Shaping a minibinder for a bacterial DNA topoisomerase III

A protein surface that mixes exposed aromatic rings with long, charged side chains poses a double problem. A binder has to shield the rings from water while leaving nearby polar groups with a partner or with access to solvent. Such a surface is found on this target, DNA topoisomerase III from an Acidobacteriota bacterium, whose sequence here may cover only one domain.

Target sequence: MTNIKKSKTNLGVCPKCNKGLIVDNPKAYSCNGWKSGCDFVVWKVISSKTISKQHVRMLLRQGCTELIRGFKSRNGRSFNACLKLDKQLKIVFHFPEREQAPSTPAVILGDCPLCDQGRVLENKRGFGCDRWKQGCPFVIWKKVAQKEITVEIAEELLINGQTGELNGFINKKGETFSTCLMFDRNYKVVFSRSQETS

Starting binder, 86 residues: SRFFDEIFEEFAEQEDPEEFLEKMKKKLKENEGENAEEIAKIIGMVFYGFMLGDEDPEFYDGLSPELMEYALDFYVKLKEAIKKRQ

Predicted structure:
């Protein structure tokens, strides 16, 4: 019975290889199957916060910790987060309180033309697809060549794929010009062909 | 990071967030490596957060600690670059 490394160094079965044990090492909690190629690790210090054995046990049992207070980014921003294992069993931050929506209702403009799965919402600086976390890059910015793009203009783009002629654009030289807006093949907002150089 | 510093120097020449995003995508293809997909995700999240006006770290749900540091730093630099051009 060789138990020199007591039970406090064994935190549970490794979720990645399902054979090794997670042990307490100087800088990390890691799988003792590393010689067989397992690279599962939980670093002991994450964003200036020391991660406890109990947090690791929660990760191994249920895939997520309770809210941990007092993380600090390198830029000095303080924040509170859960730690979570993603599908690749890497440690990520999870913000459960963020999922409670703000009280202000979103203005919905229509279906996203790029991904067909999201909806285009009005936001502070643009009209964007609500599936951006799933990788949809669709956006109509509210400023184009210094012109404010209104909800009405954005809706015209979404319905017709183009606008009529709009006034009040300002180029880099400070000169006012008029043009139509349209989507290109990648659903990016571009000026009409009448914007070819003179 | 040197990668992000170089991108911000080129951003100073762009007034339009979409043009900047396209230059960054082109730079990612030129520097295609093991992390290109994750870097593209951070860039997208930072630009979308900028569209929302959302400065909170809580916006970057689901990022690893290292990637969140890049996102927070990039957001600050993007905001400063745009402010200096106005």
């Amino acid at each position: 019975m060789t138990n020199i490394k007591k039970s406090k160094t064994n935190l549970g079965v490794c979720p990645k290889c399902n054979k090794g044990l997670i042990v307490d090492n100087p800088k990390a909690y890691s799988c003792n199957g590393w010689k067989s190629g397992c690279d599962f690790v939980v670093w002991k210090v994450i964003s200036s916060k020391t991660i406890s054995k109990q947090h690791v046990r929660m990760l191994l049992r249920q895939g997520c910790t309770e809210l941990i207070r007092g993380f600090k980014s390198r830029n000095g921003r303080s924040f509170n987060a859960c730690l979570k294992l993603d599908k690749q069993l890497k440690i990520v931050f999870h913000f459960p309180e963020r999922e409670q929506a703000p009280s202000t209702p979103a203005v919905i403009l229509g279906d996203c033309p790029l991904c067909d799965q999201g909806r285009v919402l009005e936001n502070k600086r643009g009209f964007g697809c609500d599936r951006w976390k799933q990788g949809c890059p669709f956006v109509i910015w509210k400023k184009v060549a210094q012109k404010e793009i209104t909800v009405e203009i954005a809706e015209e783009l979404l319905i017709n794929g183009q606008t009529g002629e709009l006034n009040g654009f300002i180029n880099k030289k400070g000169e006012t010009f008029s043009t139509c807006l349209m989507f290109d093949r990648n659903y990016k907002v571009v000026f009409s062909r009448s914007q070819e150089t003179s | 990071s040197r990668f992000f510093d170089e991108i911000f120097e080129e951003f100073a020449e762009q007034e339009d967030p979409e043009e900047f995003l396209e230059k960054m995508k082109k730079k990612l293809k030129e520097n295609e490596g093991e992390n290109a997909e994750e870097i593209a995700k951070i860039i997208g999240m930072v630009f979308y957060g900028f569209m929302l006006g959302d400065e909170d770290p809580e916006f970057y749900d689901g990022l690893s600690p290292e990637l969140m540091e890049y996102a927070l730093d990039f957001y600050v630099k993007l905001k400063e670059a745009i402010k200096k051009r106005q």

Every structure and outcome described here is computed, so each statement about binding is a prediction and none is a measurement.

The first mutant changes E to M at position 15 and M to E at position 68. In the starting binder, the loop residue E15 just grazes the target's K172, while M68, in helix 4, lies against the target's F79, F93 and F95. The modelled interface deteriorates severely, and the starting design is kept. The mutant has no reliable placement on the target, so its contacts cannot be read. Putting a carboxylate among phenylalanine rings is a likely cause, since it would lose water without gaining a partner, though the two replacements are not separated.

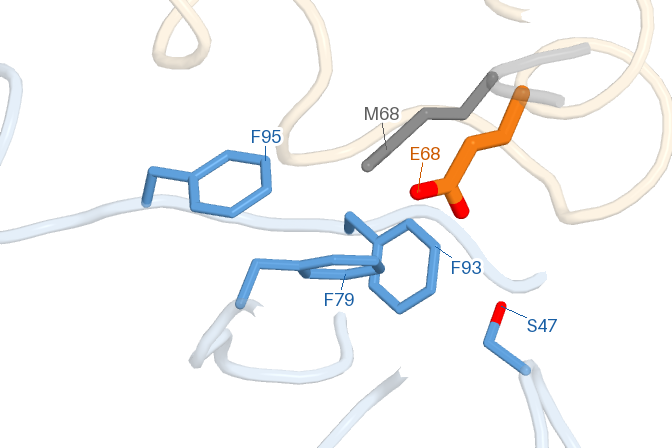
M to E at position 68, with the mutant laid onto the earlier design's pose, shows the old side chain in gray, the new one in orange and the target's S47, F79, F93 and F95 in blue. Dashes in these pictures mark polar contacts in a single prediction; the discussion ignores those that don't recur across predictions.

The next mutant combines E to Y at position 38, F to Q at position 50 and E to A at position 69. In the binder's helix 3, E38 has no lasting contact, whereas F50 rests on the target's R125 and hydrogen-bonds to it through the backbone. E69, in helix 4, lies along the target's S73 and R74 and hydrogen-bonds to the R74 backbone. This combination is expected to reduce affinity greatly and is dropped. Again the binding geometry is uncertain. Alanine cannot make glutamate's side-chain hydrogen bond and glutamine lacks a ring to cover arginine, so either loss could be responsible.

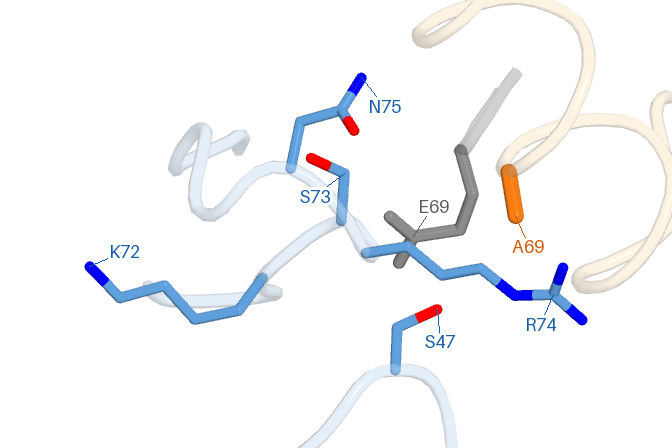
E to A at position 69 is shown beside the target's S47, K72, S73, R74 and N75.

Three more replacements follow: M to L at position 45, L to F at position 52 and Y to L at position 75. In helix 3, M45 brushes the target's W132 and L52 touches its N123. Y75, in helix 4, has no steady partner. The modelled interface improves, and all three are carried forward. F52 now reaches the target's G128, W132, V139 and W141 as well as N123, and its backbone hydrogen-bonds to that of K124. The binder's L45 and L75 make only light contacts, while its P57 and Y60 settle against the target's F95. A broad ring filling a largely hydrophobic hollow is the most plausible explanation, although it is not tested alone.

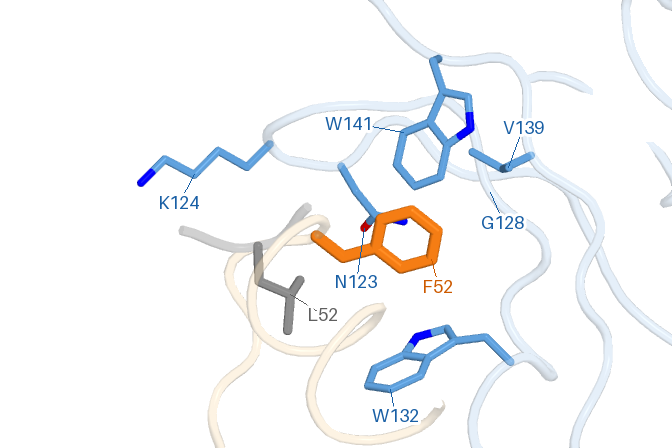
L to F at position 52 is shown among the target's N123, K124, G128, W132, V139 and W141.

On this new background come G to Q at position 44 and K to E at position 79. The binder's G44, in helix 3, makes no regular contact, and its K79, in helix 4, sits near the target's R77, another positive charge. The pair is expected to enhance affinity, and the mutant becomes the best design so far. E79 forms a salt bridge with R77, and Q44 lightly touches the target's G135 and P137. The binder's L45 and L75 also sit more firmly on the target's W132 and R77, respectively. Turning repulsion into attraction probably helps, though Q44 may contribute.

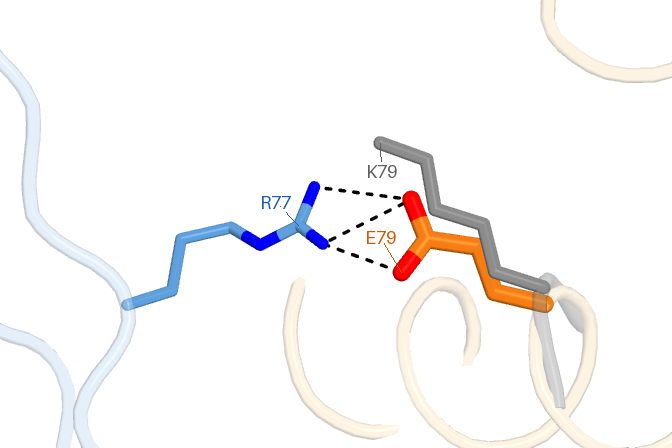
K to E at position 79 is shown with the target's R77.

Next are F to I at position 52 and P to R at position 65. The binder's F52 occupies the hollow by the target's W132 and W141, and its P65, at the start of helix 4, nestles against the target's I46 and F93. The modelled interface deteriorates sharply, and neither replacement is kept. No dependable binding arrangement emerges. Isoleucine, like the original leucine, may be too small to span the hollow, and arginine brings bulk and charge to a nonpolar spot. Either could account for the result.

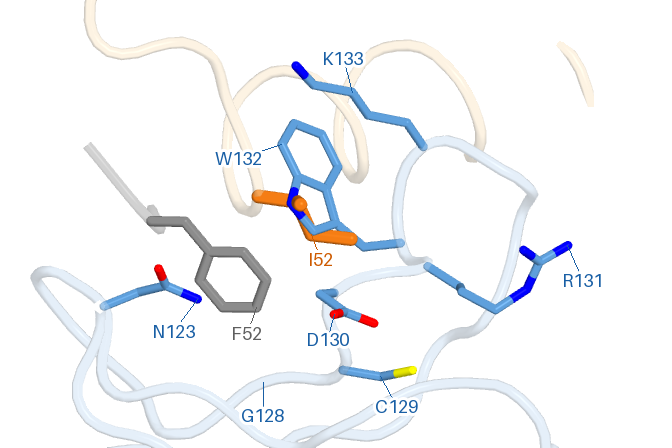
F to I at position 52, with the mutant laid onto the earlier design's pose, is shown near the target's N123, G128, W132 and K133.

Another mutant changes F to N at position 59 and V to D at position 76. F59, in the binder's loop between helices 3 and 4, leans on the target's W132 and K133, while V76, in helix 4, touches the target's N75. The modelled interface improves, making this the best design so far. N59 hydrogen-bonds to K133, and D76 both hydrogen-bonds to N75 and forms a salt bridge with R77. Elsewhere, the binder's Q14 and D16 gain contacts with the target's V144 to Q146 loop, while M51 and L72 each give up a backbone hydrogen bond. Both new side chains offer polar partners to polar target groups, which may outweigh the lost nonpolar contact.

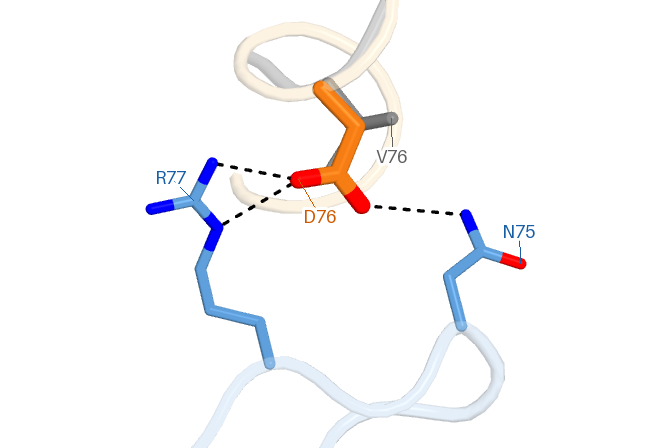
V to D at position 76 is shown with the target's N75 and R77.

The following mutant carries D to S at position 56, L to V at position 63 and D to E at position 76. In the binder's loop, D56 skims the target's K133 and L63 pairs backbone to backbone with the target's F93. D76 engages the target's N75 and R77. These replacements are expected to reduce affinity and are set aside. V63 preserves the backbone pairing, and S56 has no steady contact. E76 still bonds to N75 but loses the salt bridge, suggesting that the extra methylene misplaces its charge. The contacts of the binder's Q14 and D16 also disappear.

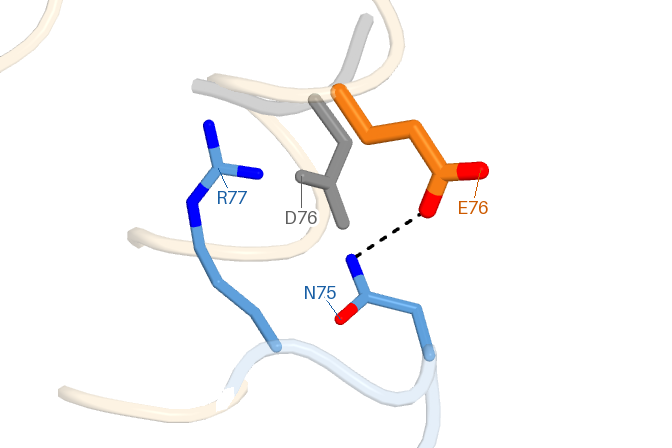
D to E at position 76 is shown with the target's N75 and R77.

Two replacements in helix 4 come next, E to Q at position 69 and L to F at position 72. E69 holds the target's R74 backbone, and L72 fits against the target's S73, R77 and F79. The modelled interface deteriorates, so the best design so far stands. Both new residues keep the same partners, and the binder's D73 even gains a salt bridge with R74, although Q14 and D16 again let go. The contacts do not clearly explain the decline. Removing a negative charge from this basic patch is one possibility.

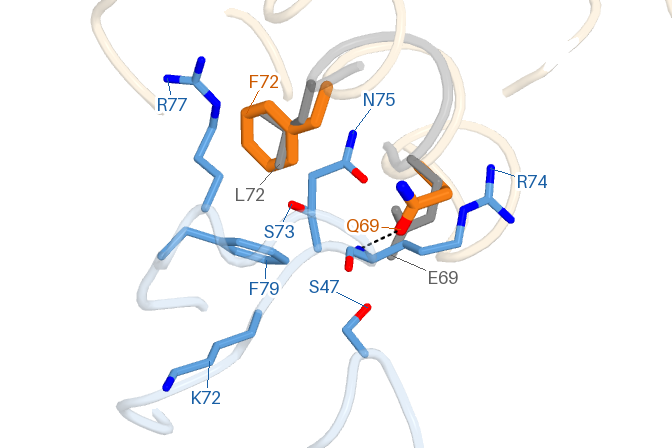
E to Q at position 69 and L to F at position 72 are shown with the target's S73, R74, R77 and F79.

A further mutant pairs F to K at position 50 with L to F at position 75. The binder's F50 covers the target's R125, and its L75 lies on the target's R77. The pair is expected to reduce affinity and is discarded. F75 keeps the R77 contact, while K50 retains the backbone hydrogen bond but no longer rests on R125. Contacts gained elsewhere, including a salt bridge from the binder's D61 to the target's K84, do not compensate. An aromatic face probably suits this arginine better than lysine or the earlier glutamine does.

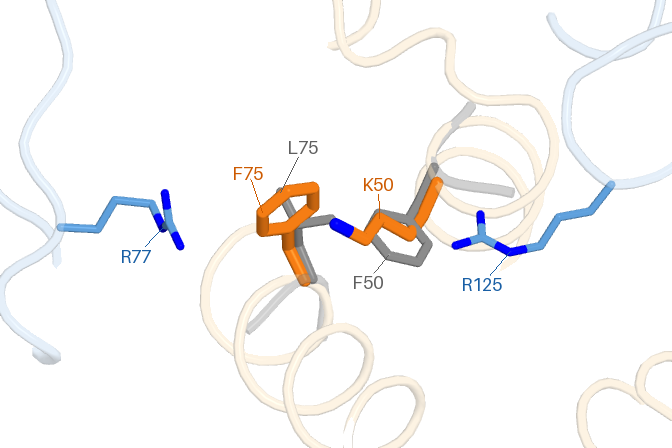
F to K at position 50 and L to F at position 75 are shown with the target's R125 and R77.

Now both interface methionines change, M to G at position 51 and M to L at position 68. M51, in helix 3, contacts the target's R125 and W141 and pairs with the R125 backbone, while M68 spans the target's F79, F93 and F95. A large deterioration of the modelled interface follows, and both methionines stay. G51 keeps only the backbone bond, and L68 no longer reaches F95. Both replacements uncover aromatic surface, a likely cost, and glycine may also loosen the helix.

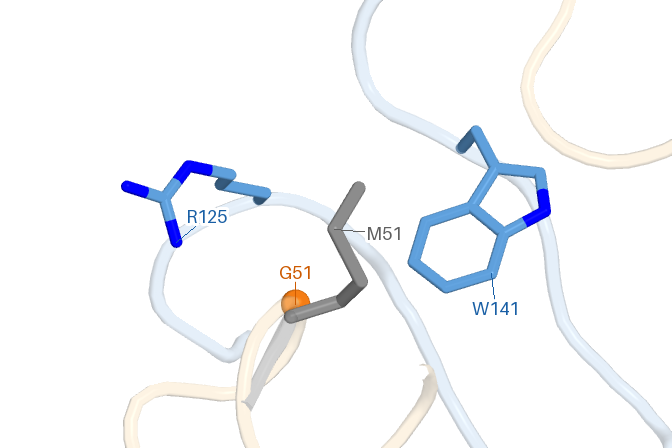
M to G at position 51 is shown with the target's R125 and W141.

The next combination is M to W at position 51, D to E at position 56 and G to E at position 62. M51 lies on the target's R125 and W141, D56 is loosely beside the target's K133, and the loop residue G62 bonds to the target's F93 backbone. This mutant is expected to reduce affinity substantially and is not adopted. Yet W51 keeps methionine's partners, E56 meets the target's R98, and E62 adds a salt bridge to the target's K84 while keeping its backbone bond. These contacts leave the drop unexplained. Tryptophan may be too bulky, or the loop may need glycine's freedom.

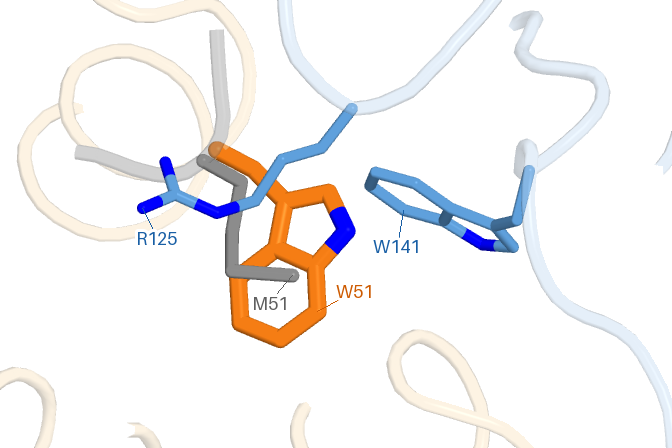
M to W at position 51 is shown with the target's R125 and W141.

Two loop acids then trade lengths, E to D at position 58 and D to E at position 61. E58 lies against the target's like-charged E97, and D61 hydrogen-bonds to the target's H94 and F95 backbone. The modelled interface is about as good as before, and the best design so far is retained. D58 withdraws from E97, and E61 keeps its bonds while adding a salt bridge to the target's K84. The binder's Q14 and D16 lose their contacts, as in every mutant made from this design up to here, so that loss alone is a poor explanation for the earlier declines.

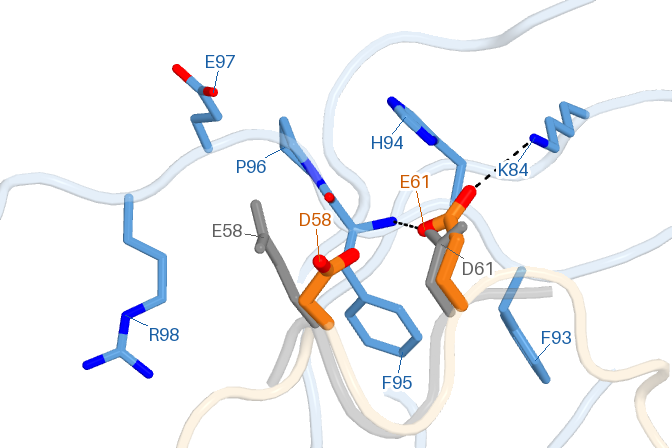
E to D at position 58 and D to E at position 61 are shown near the target's K84, H94, F95 and E97.

Another pair is F to M at position 47 and E to V at position 58. F47, in helix 3, rests against the target's W141, and E58 sits by the target's E97. The modelled interface deteriorates markedly, and the pair is abandoned. V58 touches the target's F95 and the binder's D56 gains a salt bridge with the target's R98, but M47 finds no stable contact. Since position 58 tolerates aspartate in the preceding mutant, losing the ring against W141 is the stronger suspect, though valine could disturb the loop.

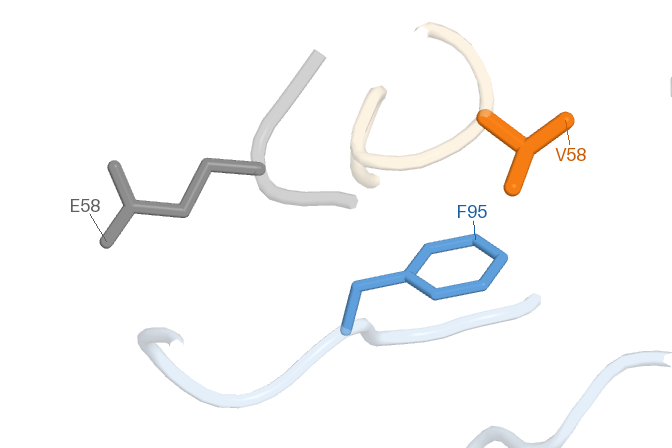
E to V at position 58, with the old binder laid onto the new pose, is shown beside the target's F95.

The next mutant changes Q to G at position 14 and Y to F at position 60. Both sit in binder loops, Q14 touching the target's Q146 and Y60 the target's F95. Expected affinity is essentially unchanged, and the replacements are not taken up. F60 still lies on F95. G14 makes no contact, D16 lets go, and the binder's E18 loses a salt bridge with the target's K188. The tyrosine hydroxyl and these peripheral contacts appear dispensable.

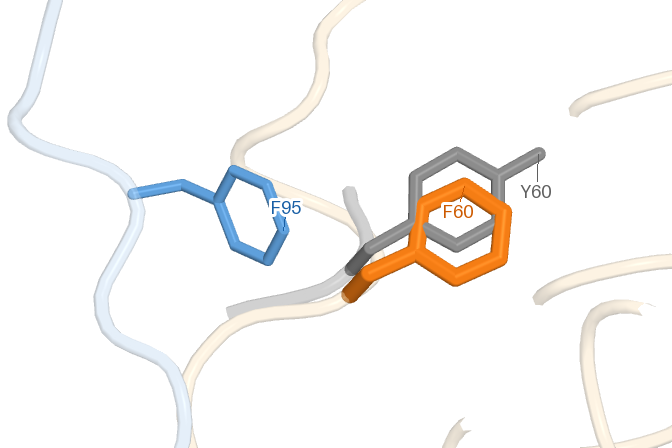
Y to F at position 60 is shown with the target's F95.

G to E at position 49 then accompanies E to D at position 69. G49, in helix 3, is only just in touch with the target's W132, while E69 extends along the target's S73 and R74. The modelled interface deteriorates steeply, and the best design so far is unchanged. E49 still only grazes W132, and D69 keeps its bond to the R74 backbone but loses S73. New salt bridges from the binder's D61 and D73 do not rescue it. Position 69 may need glutamate's reach as well as its charge, or glutamate may crowd position 49.

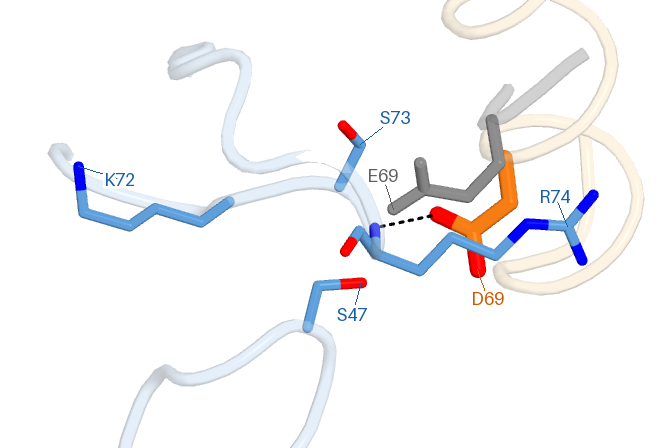
E to D at position 69 is shown with the target's S47, K72, S73 and R74.

The best design overall is therefore the mutant that introduced N59 and D76, which also inherits Q44, L45, F52, L75 and E79. Its modelled interface is confidently predicted and greatly improved over the start.

Final sequence: SRFFDEIFEEFAEQEDPEEFLEKMKKKLKENEGENAEEIAKIIQLVFYGFMFGDEDPENYDGLSPELMEYALDFLDKLEEAIKKRQ

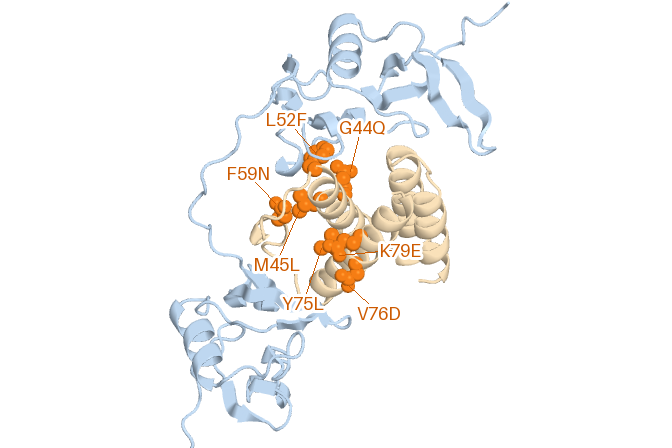
The final complex shows the target in pale blue and the binder in pale orange, with side chains that differ from the start as orange spheres.

The predictions favor a binder that covers two aromatic patches, with the caution that every mutant combines several replacements. Around the target's W132, W141 and R125, they favor phenylalanine at binder positions 47, 50 and 52 and methionine at 51. Around the target's F79, F93 and F95, they favor methionine at 68, proline at 65 and an aromatic ring at 60, with G62 and L63 supplying backbone hydrogen bonds.

Beside these patches, the predictions favor polar partners of the proper length: binder E69 for the target's S73 and R74, D76 and E79 for its R77, and N59 for its K133. They argue against placing charge on the aromatic patches, shrinking the side chains that cover them, or putting positive residues beside the target's arginines. An added salt bridge or a larger ring does not by itself make a better modelled interface.